Fitting an antibody to a mycobacterial core-binding domain

An arginine projects from one helix of the target, a core-binding (CB) domain-containing protein from Mycobacterium. In the starting antibody Fv, a heavy-chain tyrosine and a light-chain glutamate both meet it. All structures and binding effects described here are computed, and none has been measured in a laboratory.

Target sequence: MSRISTIHITGPPTAFGAYSRAWVEQRPISGSTRAPYRRLLTEHILPTFAALSVSDISAEAVAIWHADTAPSTPVTRIHAYALLRSIMQDALDRNLIEFNPCARLRM

Starting heavy and light chains: VH: EVQLQQSGAELVRPGSSVKISCKGSGYPFKKYAMNWVKQRPGQGLEWIGQIIPLIGKINYNGKFKGKATLTADKSSSTAYMQLSSLTSEDSAVYFCASVGYSYDDIRDFWGQGTSVTVSS VL: DIVLTQSPASLTVSLGQRATISCRASESVYEGGENFLHWYQQKPGQPPKLLIYRASNLESGIPARFSGSGSRTDFTLTINPVEADDVATYYCQQTYGYPLTFGGGTKLEIK

In silico complex, binder last:
């Protein structure tokens, strides 16, 4: 298991834009699998969350965002939520946050 | 065709408040952070804070907490900044900006600036 | 706060010469293979205009004589060759940590 060498708990909060991009680019997946993640990030997740620190993303913010995301394409909404949840789970596993803000939503 | 249209210049007295506006058009206003930046005459740029209208999240530079209050009206695509308890230190040009350098979303949209002059 | 220190504060060059502007960050702005350090140009009476994003990427519509380099804490904006239209103040900005911060600026003048 790769150990993250830096945990930014005590320094300036890690921006979600930087964190999420690093997460998508560092996954051991093919380019054809990575491309949908890049599109979901760019089109649906980053507009709202890129400027927040990872630790500032609340369950309430996620719920509001989810309700507004891709209203005419429910499959896209499901995939965008699942991607955000996976990224935030990684942040939880790295001790950057205390709980996953995506854990409360029903899909 | 993205435009950020700011309200006009303000001449105000010390101790008063002023509220300036920034109307966004040509893009999904509520989804993107709106930033506010201060520039005193002949000086550099200071980030005041940002608001993300969709989720109502506001991040302030601690230097401007208590001085600036950020709000947004999603239905009119307009962001507001109120400056309170004005002093001569608040005389500046204030910019709104929708900027982003995340991943493939490069945004560099600035309002024209609103001059605020505080005079006794 | 991440402090960005620009040098020099002002710079006078002849047309056709190279201008080099430095920005040093008090903490690394590097994450995930990217540097969250950007360069702006501002002319009098105008809002800032993005030149370079994430250290070295040239913004659309900006002439190739502008370039950015550096990583983590030490960054450089290079203008080569300098043209008359480049008379402006140049700022670095970081978006790695909050509060977002700008460098103090470098005023470029032509001899």
């Amino acid at each position: 298991m790769s150990r993250i060498s830096t945990i930014h708990i005590t320094g300036p909060p890690t921006a979600f834009g930087a964190y999420s991009r690093a997460w998508v680019e560092q996954r051991p997946i093919s380019g054809s699998t990575r491309a949908p993640y890049r599109r979901l990030l760019t089109e649906h997740i980053l507009p709202t969350f890129a400027a927040l620190s990872v630790s500032d993303i609340s369950a309430e913010a996620v719920a509001i965002w989810h309700a507004d995301t891709a209203p005419s394409t429910p499959v896209t909404r499901i995939h965008a939520y699942a991607l955000l949840r996976s990224i935030m789970q990684d942040a939880l596993d790295r001790n950057l946050i205390e709980f996953n803000p995506c854990a409360r939503l029903r899909m | 065709e993205v435009q950020l249209q700011q309200s006009g210049a303000e001449l105000v007295r010390p101790g008063s408040s002023v509220k300036i506006s920034c109307k966004g058009s040509g893009y999904p206003f509520k989804k993107y952070a709106m930033n506010w930046v201060k520039q005193r005459p002949g000086q550099g740029l200071e980030w005041i804070g940002q608001i993300i209208p969709l989720i109502g999240k506001i991040n302030y530079n601690g230097k401007f907490k208590g001085k600036a209050t950020l709000t947004a009206d999603k239905s009119s695509s307009t962001a507001y900044m109120q400056l309170s308890s004005l002093t001569s230190e608040d005389s500046a040009v204030y910019f709104c900006a929708s900027v982003g350098y995340s991943y493939d979303d490069i945004r560099d949209f600035w309002g024209q600036g609103t001059s605020v002059t505080v005079s006794s | 706060d991440i402090v960005l220190t620009q040098s020099p504060a002002s710079l006078t060059v002849s047309l056709g010469q190279r201008a080099t502007i430095s920005c040093r960050a008090s903490e690394s702005v590097y994450e995930g293979g990217e540097n969250f350090l950007h360069w702006y140009q501002q002319k009098p009476g105008q809002p800032p205009k993005l030149l370079i994003y994430r250290a070295s990427n040239l913004e659309s519509g900006i002439p190739a004589r502008f370039s950015g380099s550096g990583s983590r804490t030490d960054f450089t904006l290079t203008i080569n060759p300098v043209e008359a239209d480049d008379v402006a103040t140049y700022y670095c900005q970081q978006t790695y940590g909050y509060p977002l911060t700008f460098g103090g600026g470098t005023k470029l003048e032509i001899k």

Numbering is sequential along each chain. Residues marked heavy or light are the antibody's, and all others are the target's. The arginine is Arg21, and its partners are heavy Tyr103 and light Glu34. Elsewhere, heavy Lys30 forms a salt bridge with Asp68. Each step is compared with the baseline, the best design so far.

The first step is light G32Y, at a CDR-L1 glycine that only grazes Ala22 and Gln26. It comes out ahead in the prediction and becomes the baseline. The tyrosine packs against Ala18, Tyr19 and Ala22, probably covering helix surface that glycine cannot reach. Light Tyr96 also gains Pro12, while light Tyr98 loses its packing on Ala51.

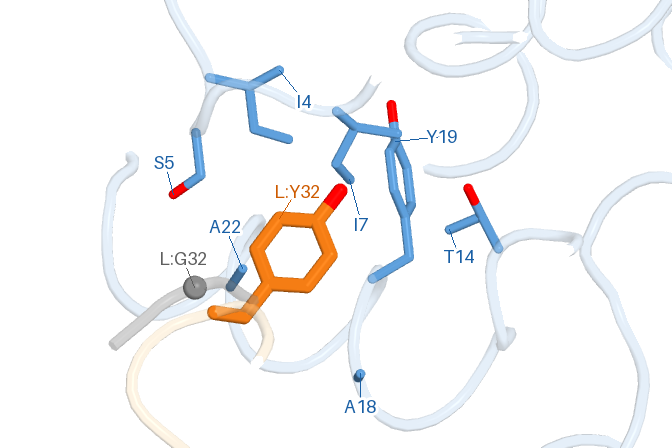
Light G32Y near Ala18, Tyr19 and Ala22, with the old residue gray, the new one orange and the target blue. Here and below, any dashes link polar atoms that lie close in one sampled model; the text follows the consensus of the predictions, so the two can differ.

Step two combines heavy A33V, heavy S102T and light G97S. The alanine brushes Pro47, the serine brushes Leu46 and Ala50, and the glycine has no lasting contact. The prediction puts this far behind. Light Ser97 reaches Pro12, but the other new residues touch little, and heavy Tyr103 loses Leu46. The added bulk may disturb CDR-H3.

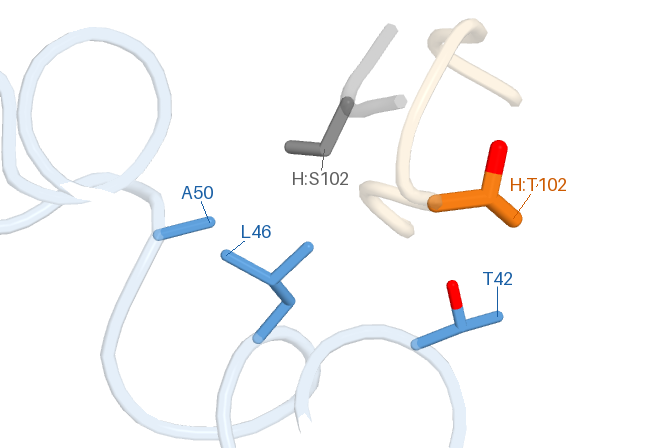
Heavy S102T near Thr42, Leu46 and Ala50.

Next, heavy A33V, beside Pro47, accompanies light Y98F, where tyrosine hydrogen-bonds to the Ala51 backbone. The pair falls far behind in the prediction. Phenylalanine lacks the hydroxyl for that bond, both new residues make only slight contact, and the antibody shifts on the target. Neither swap can be blamed separately.

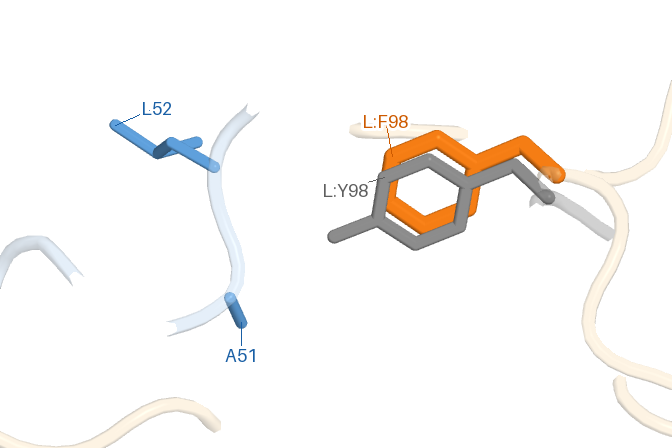
Light Y98F near Ala51 and Leu52.

Step four replaces three aromatic rings through heavy Y32D, light Y32S and light F36I. These rest, respectively, on Pro47, the patch around Tyr19, and Ala18. The predicted result is about level, and the baseline stays. All three contacts fade and others are lost, but new packing by light Glu31 on Thr14 and Ala18, and light Glu34 on Ala18, may compensate.

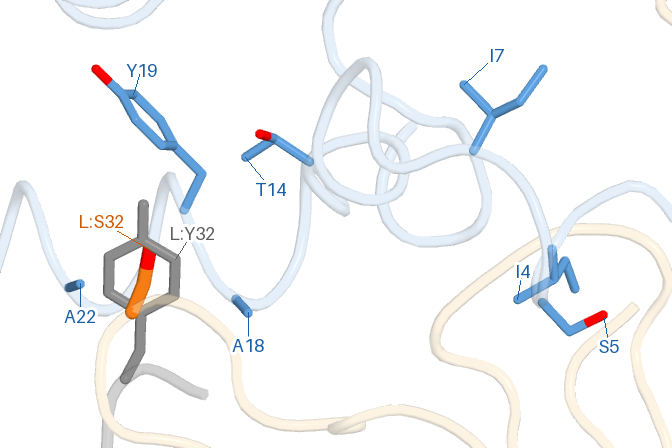
Light Y32S near Ala18, Tyr19 and Ala22.

Heavy N59D and heavy Y103S follow. The asparagine skims Leu52 and Asp56, while the tyrosine packs on Arg21, Arg38 and Leu46 and hydrogen-bonds to Glu25 and Arg38. This design comes out behind in the prediction. Serine retains only a trace of contact with Arg21, and the aspartate puts negative charge near Asp56. Either could be costly.

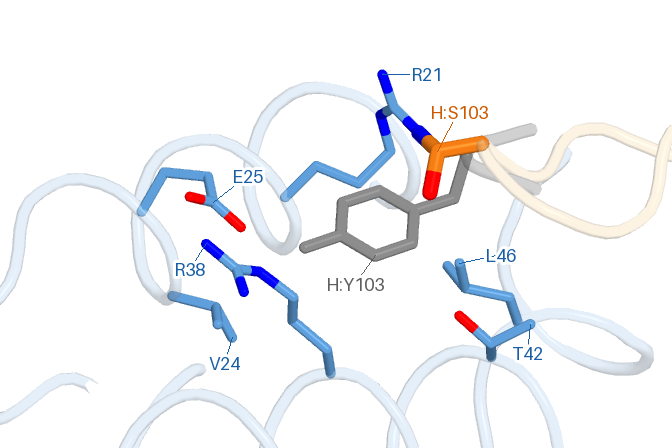
Heavy Y103S near Arg21, Glu25, Arg38 and Leu46.

Step six is heavy I55F alone, at a CDR-H2 isoleucine lying against Thr48, Ala61 and Ile64. It lands far behind in the prediction, with no reliable placement on the target. Both side chains are hydrophobic, so shape is the likely issue: a broad ring may not fit where a compact, branched chain does.

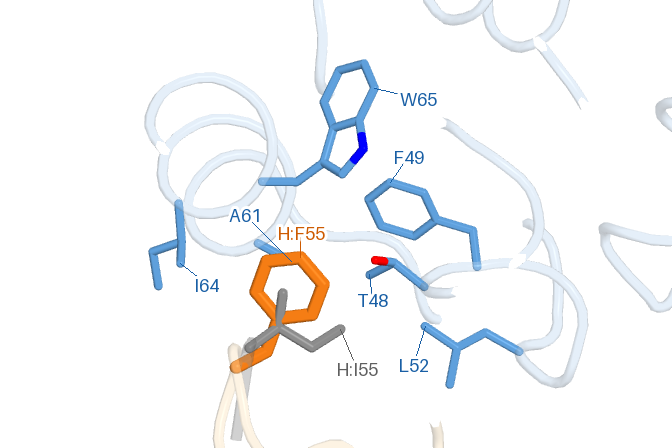
Heavy I55F, overlaid on the baseline pose, near Thr48, Ala61 and Ile64.

Heavy Y32K and light Y98Q then replace the tyrosines that pack on Pro47 and bond to the Ala51 backbone. The prediction is essentially unchanged, so the baseline stands. Both new residues barely reach those partners, suggesting that neither original contact is essential.

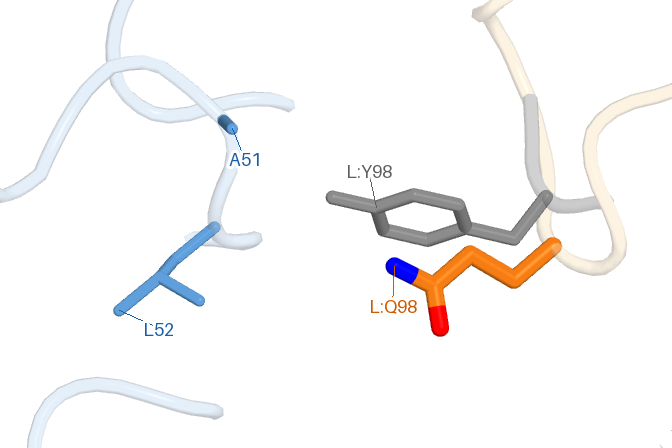
Light Y98Q near Ala51 and Leu52.

Step eight pairs heavy L54P with light E34D. The leucine packs on Ile64 and Asp68, and the glutamate forms a salt bridge with Arg21. In the prediction the variant drops far behind, and its position is uncertain. Proline constrains the backbone and aspartate shortens the charge's reach, so both contacts may suffer.

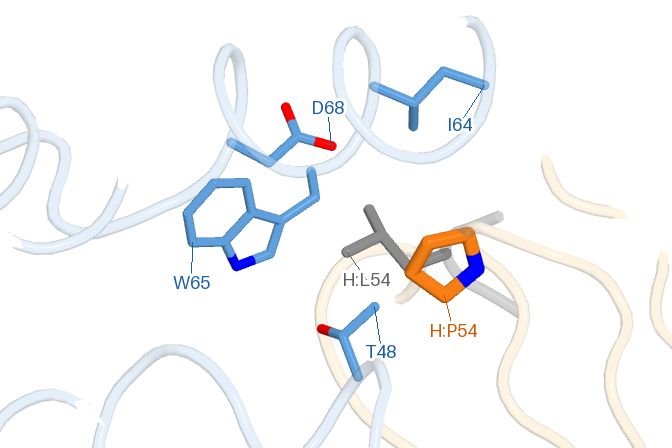
Heavy L54P near Ile64, Trp65 and Asp68.

Heavy L54A changes the same leucine, alongside light Y32F at the ring covering Ala18, Tyr19 and Ala22. This too comes out far behind in the prediction, without a dependable pose. Trimming the leucine plausibly removes useful packing, although the missing tyrosine hydroxyl may also matter.

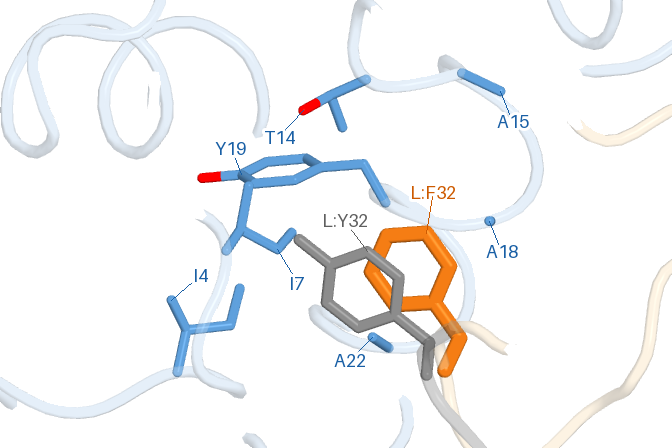
Light Y32F, overlaid on the baseline pose, near Ala18, Tyr19 and Ala22.

Step ten brings heavy I55P, heavy Y103V and light Y96E. The old residues contact the Ile64 patch, the surface around Arg21 and Arg38, and Pro12, respectively. The prediction leaves the trio far behind. No trustworthy pose emerges, perhaps because three separate packing sites change at once.

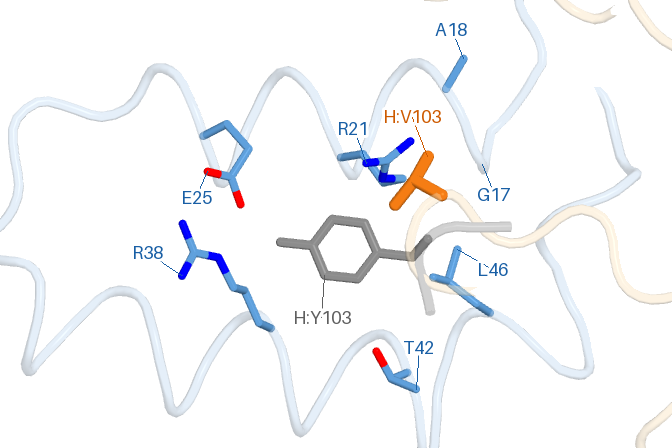
Heavy Y103V, overlaid on the baseline pose, near Arg21, Glu25 and Arg38.

Heavy N59H and light F36W enlarge the asparagine skirting Leu52 and Asp56 and the phenylalanine resting on Ala18. Together they fall far behind in the prediction. Crowding is possible, but with no settled pose there are no contacts to explain the loss.

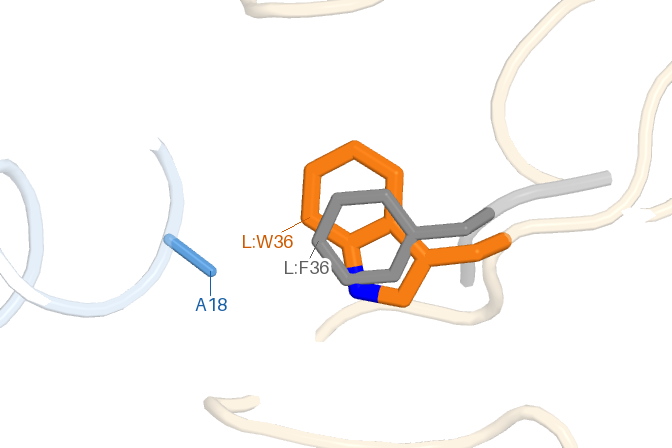
Light F36W near Ala18.

Step twelve makes two conservative swaps, heavy L54I at the contact with Ile64 and Asp68, and light Y96F at Pro12. The design comes out behind in the prediction. Phenylalanine still packs on Pro12, whereas isoleucine keeps only Asp68. Branching closer to the backbone may suit this spot less well.

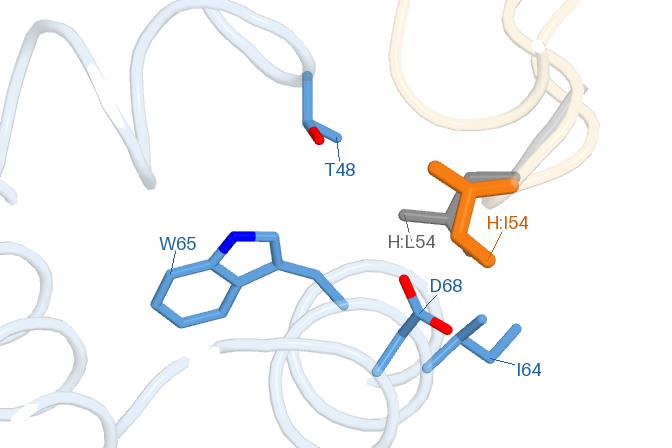
Heavy L54I near Ile64, Trp65 and Asp68.

Heavy K31Y, heavy D105T and light Y32M come next. The lysine shares a backbone hydrogen bond with Thr48, the aspartate grazes Thr42, and the tyrosine covers the Tyr19 patch. The predicted outcome is far behind. The antibody cannot be placed with confidence, leaving the cause unresolved.

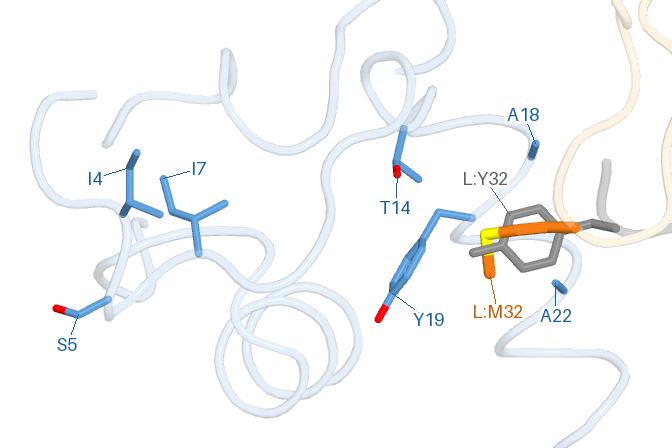
Light Y32M near Ala18, Tyr19 and Ala22.

Step fourteen joins heavy Y32F, K57V and S102T. The tyrosine rests on Pro47, the lysine lies along Leu52 and Asp56, and the serine brushes Leu46 and Ala50. The prediction ranks it far behind, with no firm pose. S102T also appears in step two's large loss, which makes it a suspect, though it is never tested alone.

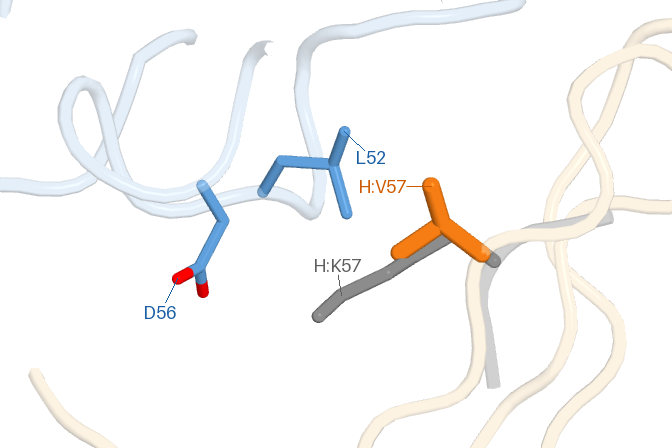
Heavy K57V near Leu52 and Asp56.

Heavy K57V, at Leu52 and Asp56, now returns with light E31Q and light Y98F. The glutamate just touches Thr14, and the tyrosine bonds to Ala51. This combination comes out ahead in the prediction, and all three swaps enter the baseline. Light Gln31 packs on Thr14 and hydrogen-bonds to the Ala15 backbone, while the other two positions lose contact. The glutamine is the likeliest contributor, since its amide can donate a hydrogen bond and glutamate ordinarily cannot.

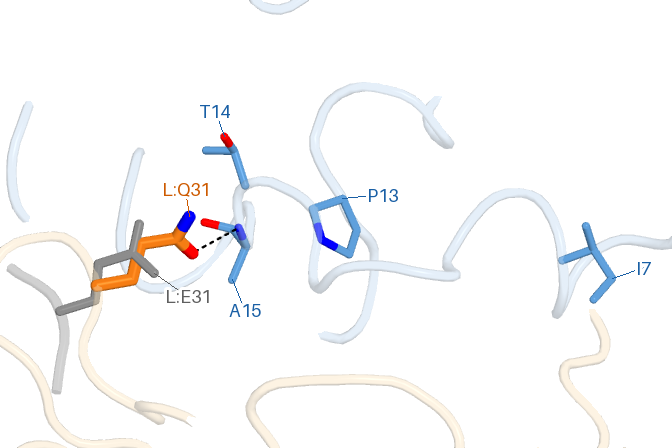
Light E31Q near Pro13, Thr14 and Ala15.

Step sixteen tries heavy K31R, heavy Y103M and light E34D. These alter the lysine bonded to Thr48, the tyrosine spanning Arg21, Glu25, Arg38 and Leu46, and the glutamate paired with Arg21. The variant slips far behind in the prediction. Arginine preserves the backbone bond, but methionine holds only Arg21, aspartate loses the salt bridge, and light Gln31 lets go. Weakening both partners of Arg21 probably loosens this side of the interface.

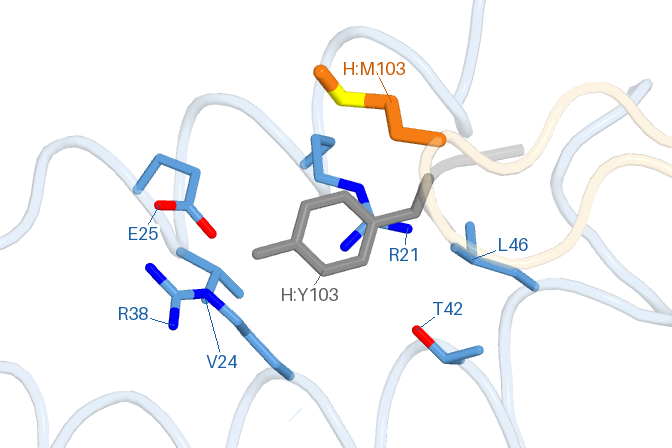
Heavy Y103M near Arg21, Glu25, Arg38 and Leu46.

Heavy A33V, at the alanine grazing Pro47, is next paired with light L100W, at a CDR-L3 leucine with no stable contact. The prediction puts the pair ahead, and both are kept. Tryptophan packs on Ala51, which valine only brushes. Heavy Lys31 trades its Thr48 bond for the Glu43 backbone, heavy Ile52 and Leu54 gain Thr48, heavy Leu54 leaves Ile64, and heavy Tyr32 leaves Pro47. Since A33V features in two earlier losses, the large ring may be bridging a gap, or the valine may depend on its new neighbors.

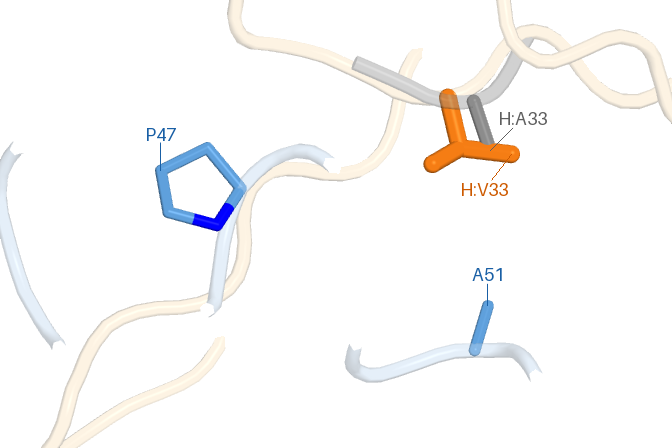
Heavy A33V near Pro47 and Ala51.

This is the best design overall, far ahead of the start in the prediction and with a confidently modelled interface. It carries heavy A33V and K57V, and light E31Q, G32Y, Y98F and L100W.

Final heavy and light chains: VH: EVQLQQSGAELVRPGSSVKISCKGSGYPFKKYVMNWVKQRPGQGLEWIGQIIPLIGVINYNGKFKGKATLTADKSSSTAYMQLSSLTSEDSAVYFCASVGYSYDDIRDFWGQGTSVTVSS VL: DIVLTQSPASLTVSLGQRATISCRASESVYQYGENFLHWYQQKPGQPPKLLIYRASNLESGIPARFSGSGSRTDFTLTINPVEADDVATYYCQQTYGFPWTFGGGTKLEIK

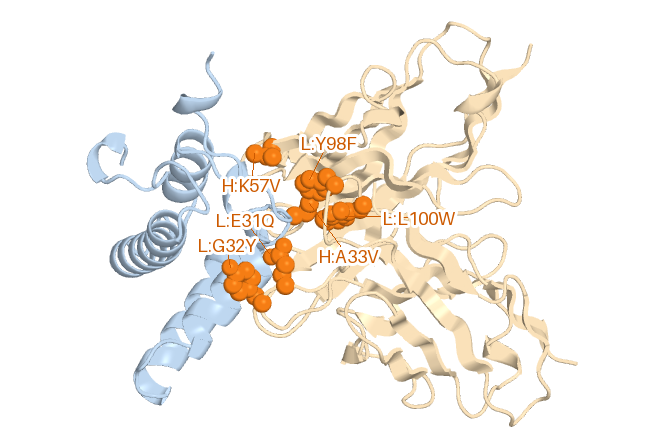
The final complex, with the target pale blue, the antibody pale orange and the changed side chains as orange spheres.

For this target, the predictions favor tyrosine at heavy 103, whose ring and hydroxyl engage Arg21, Glu25 and Arg38, and a full-length glutamate at light 34 to reach Arg21. Around Thr48, Ile64 and Trp65, they favor the aliphatic pair heavy Leu54 and Ile55, with heavy Lys30 retained opposite Asp68. The best design adds tyrosine at light 32 over Ala18 to Ala22, an amide at light 31 for the backbone near Thr14, and a large ring at light 100 against Ala51. Heavy 32 and light 98 appear more tolerant.

The predictions argue against phenylalanine at heavy 55 most directly. On the evidence of combined swaps, they also discourage proline at heavy 54 or 55, other replacements for heavy Leu54 or Tyr103, threonine at heavy 102, a shorter acid facing Arg21, and negative charge beside Asp56.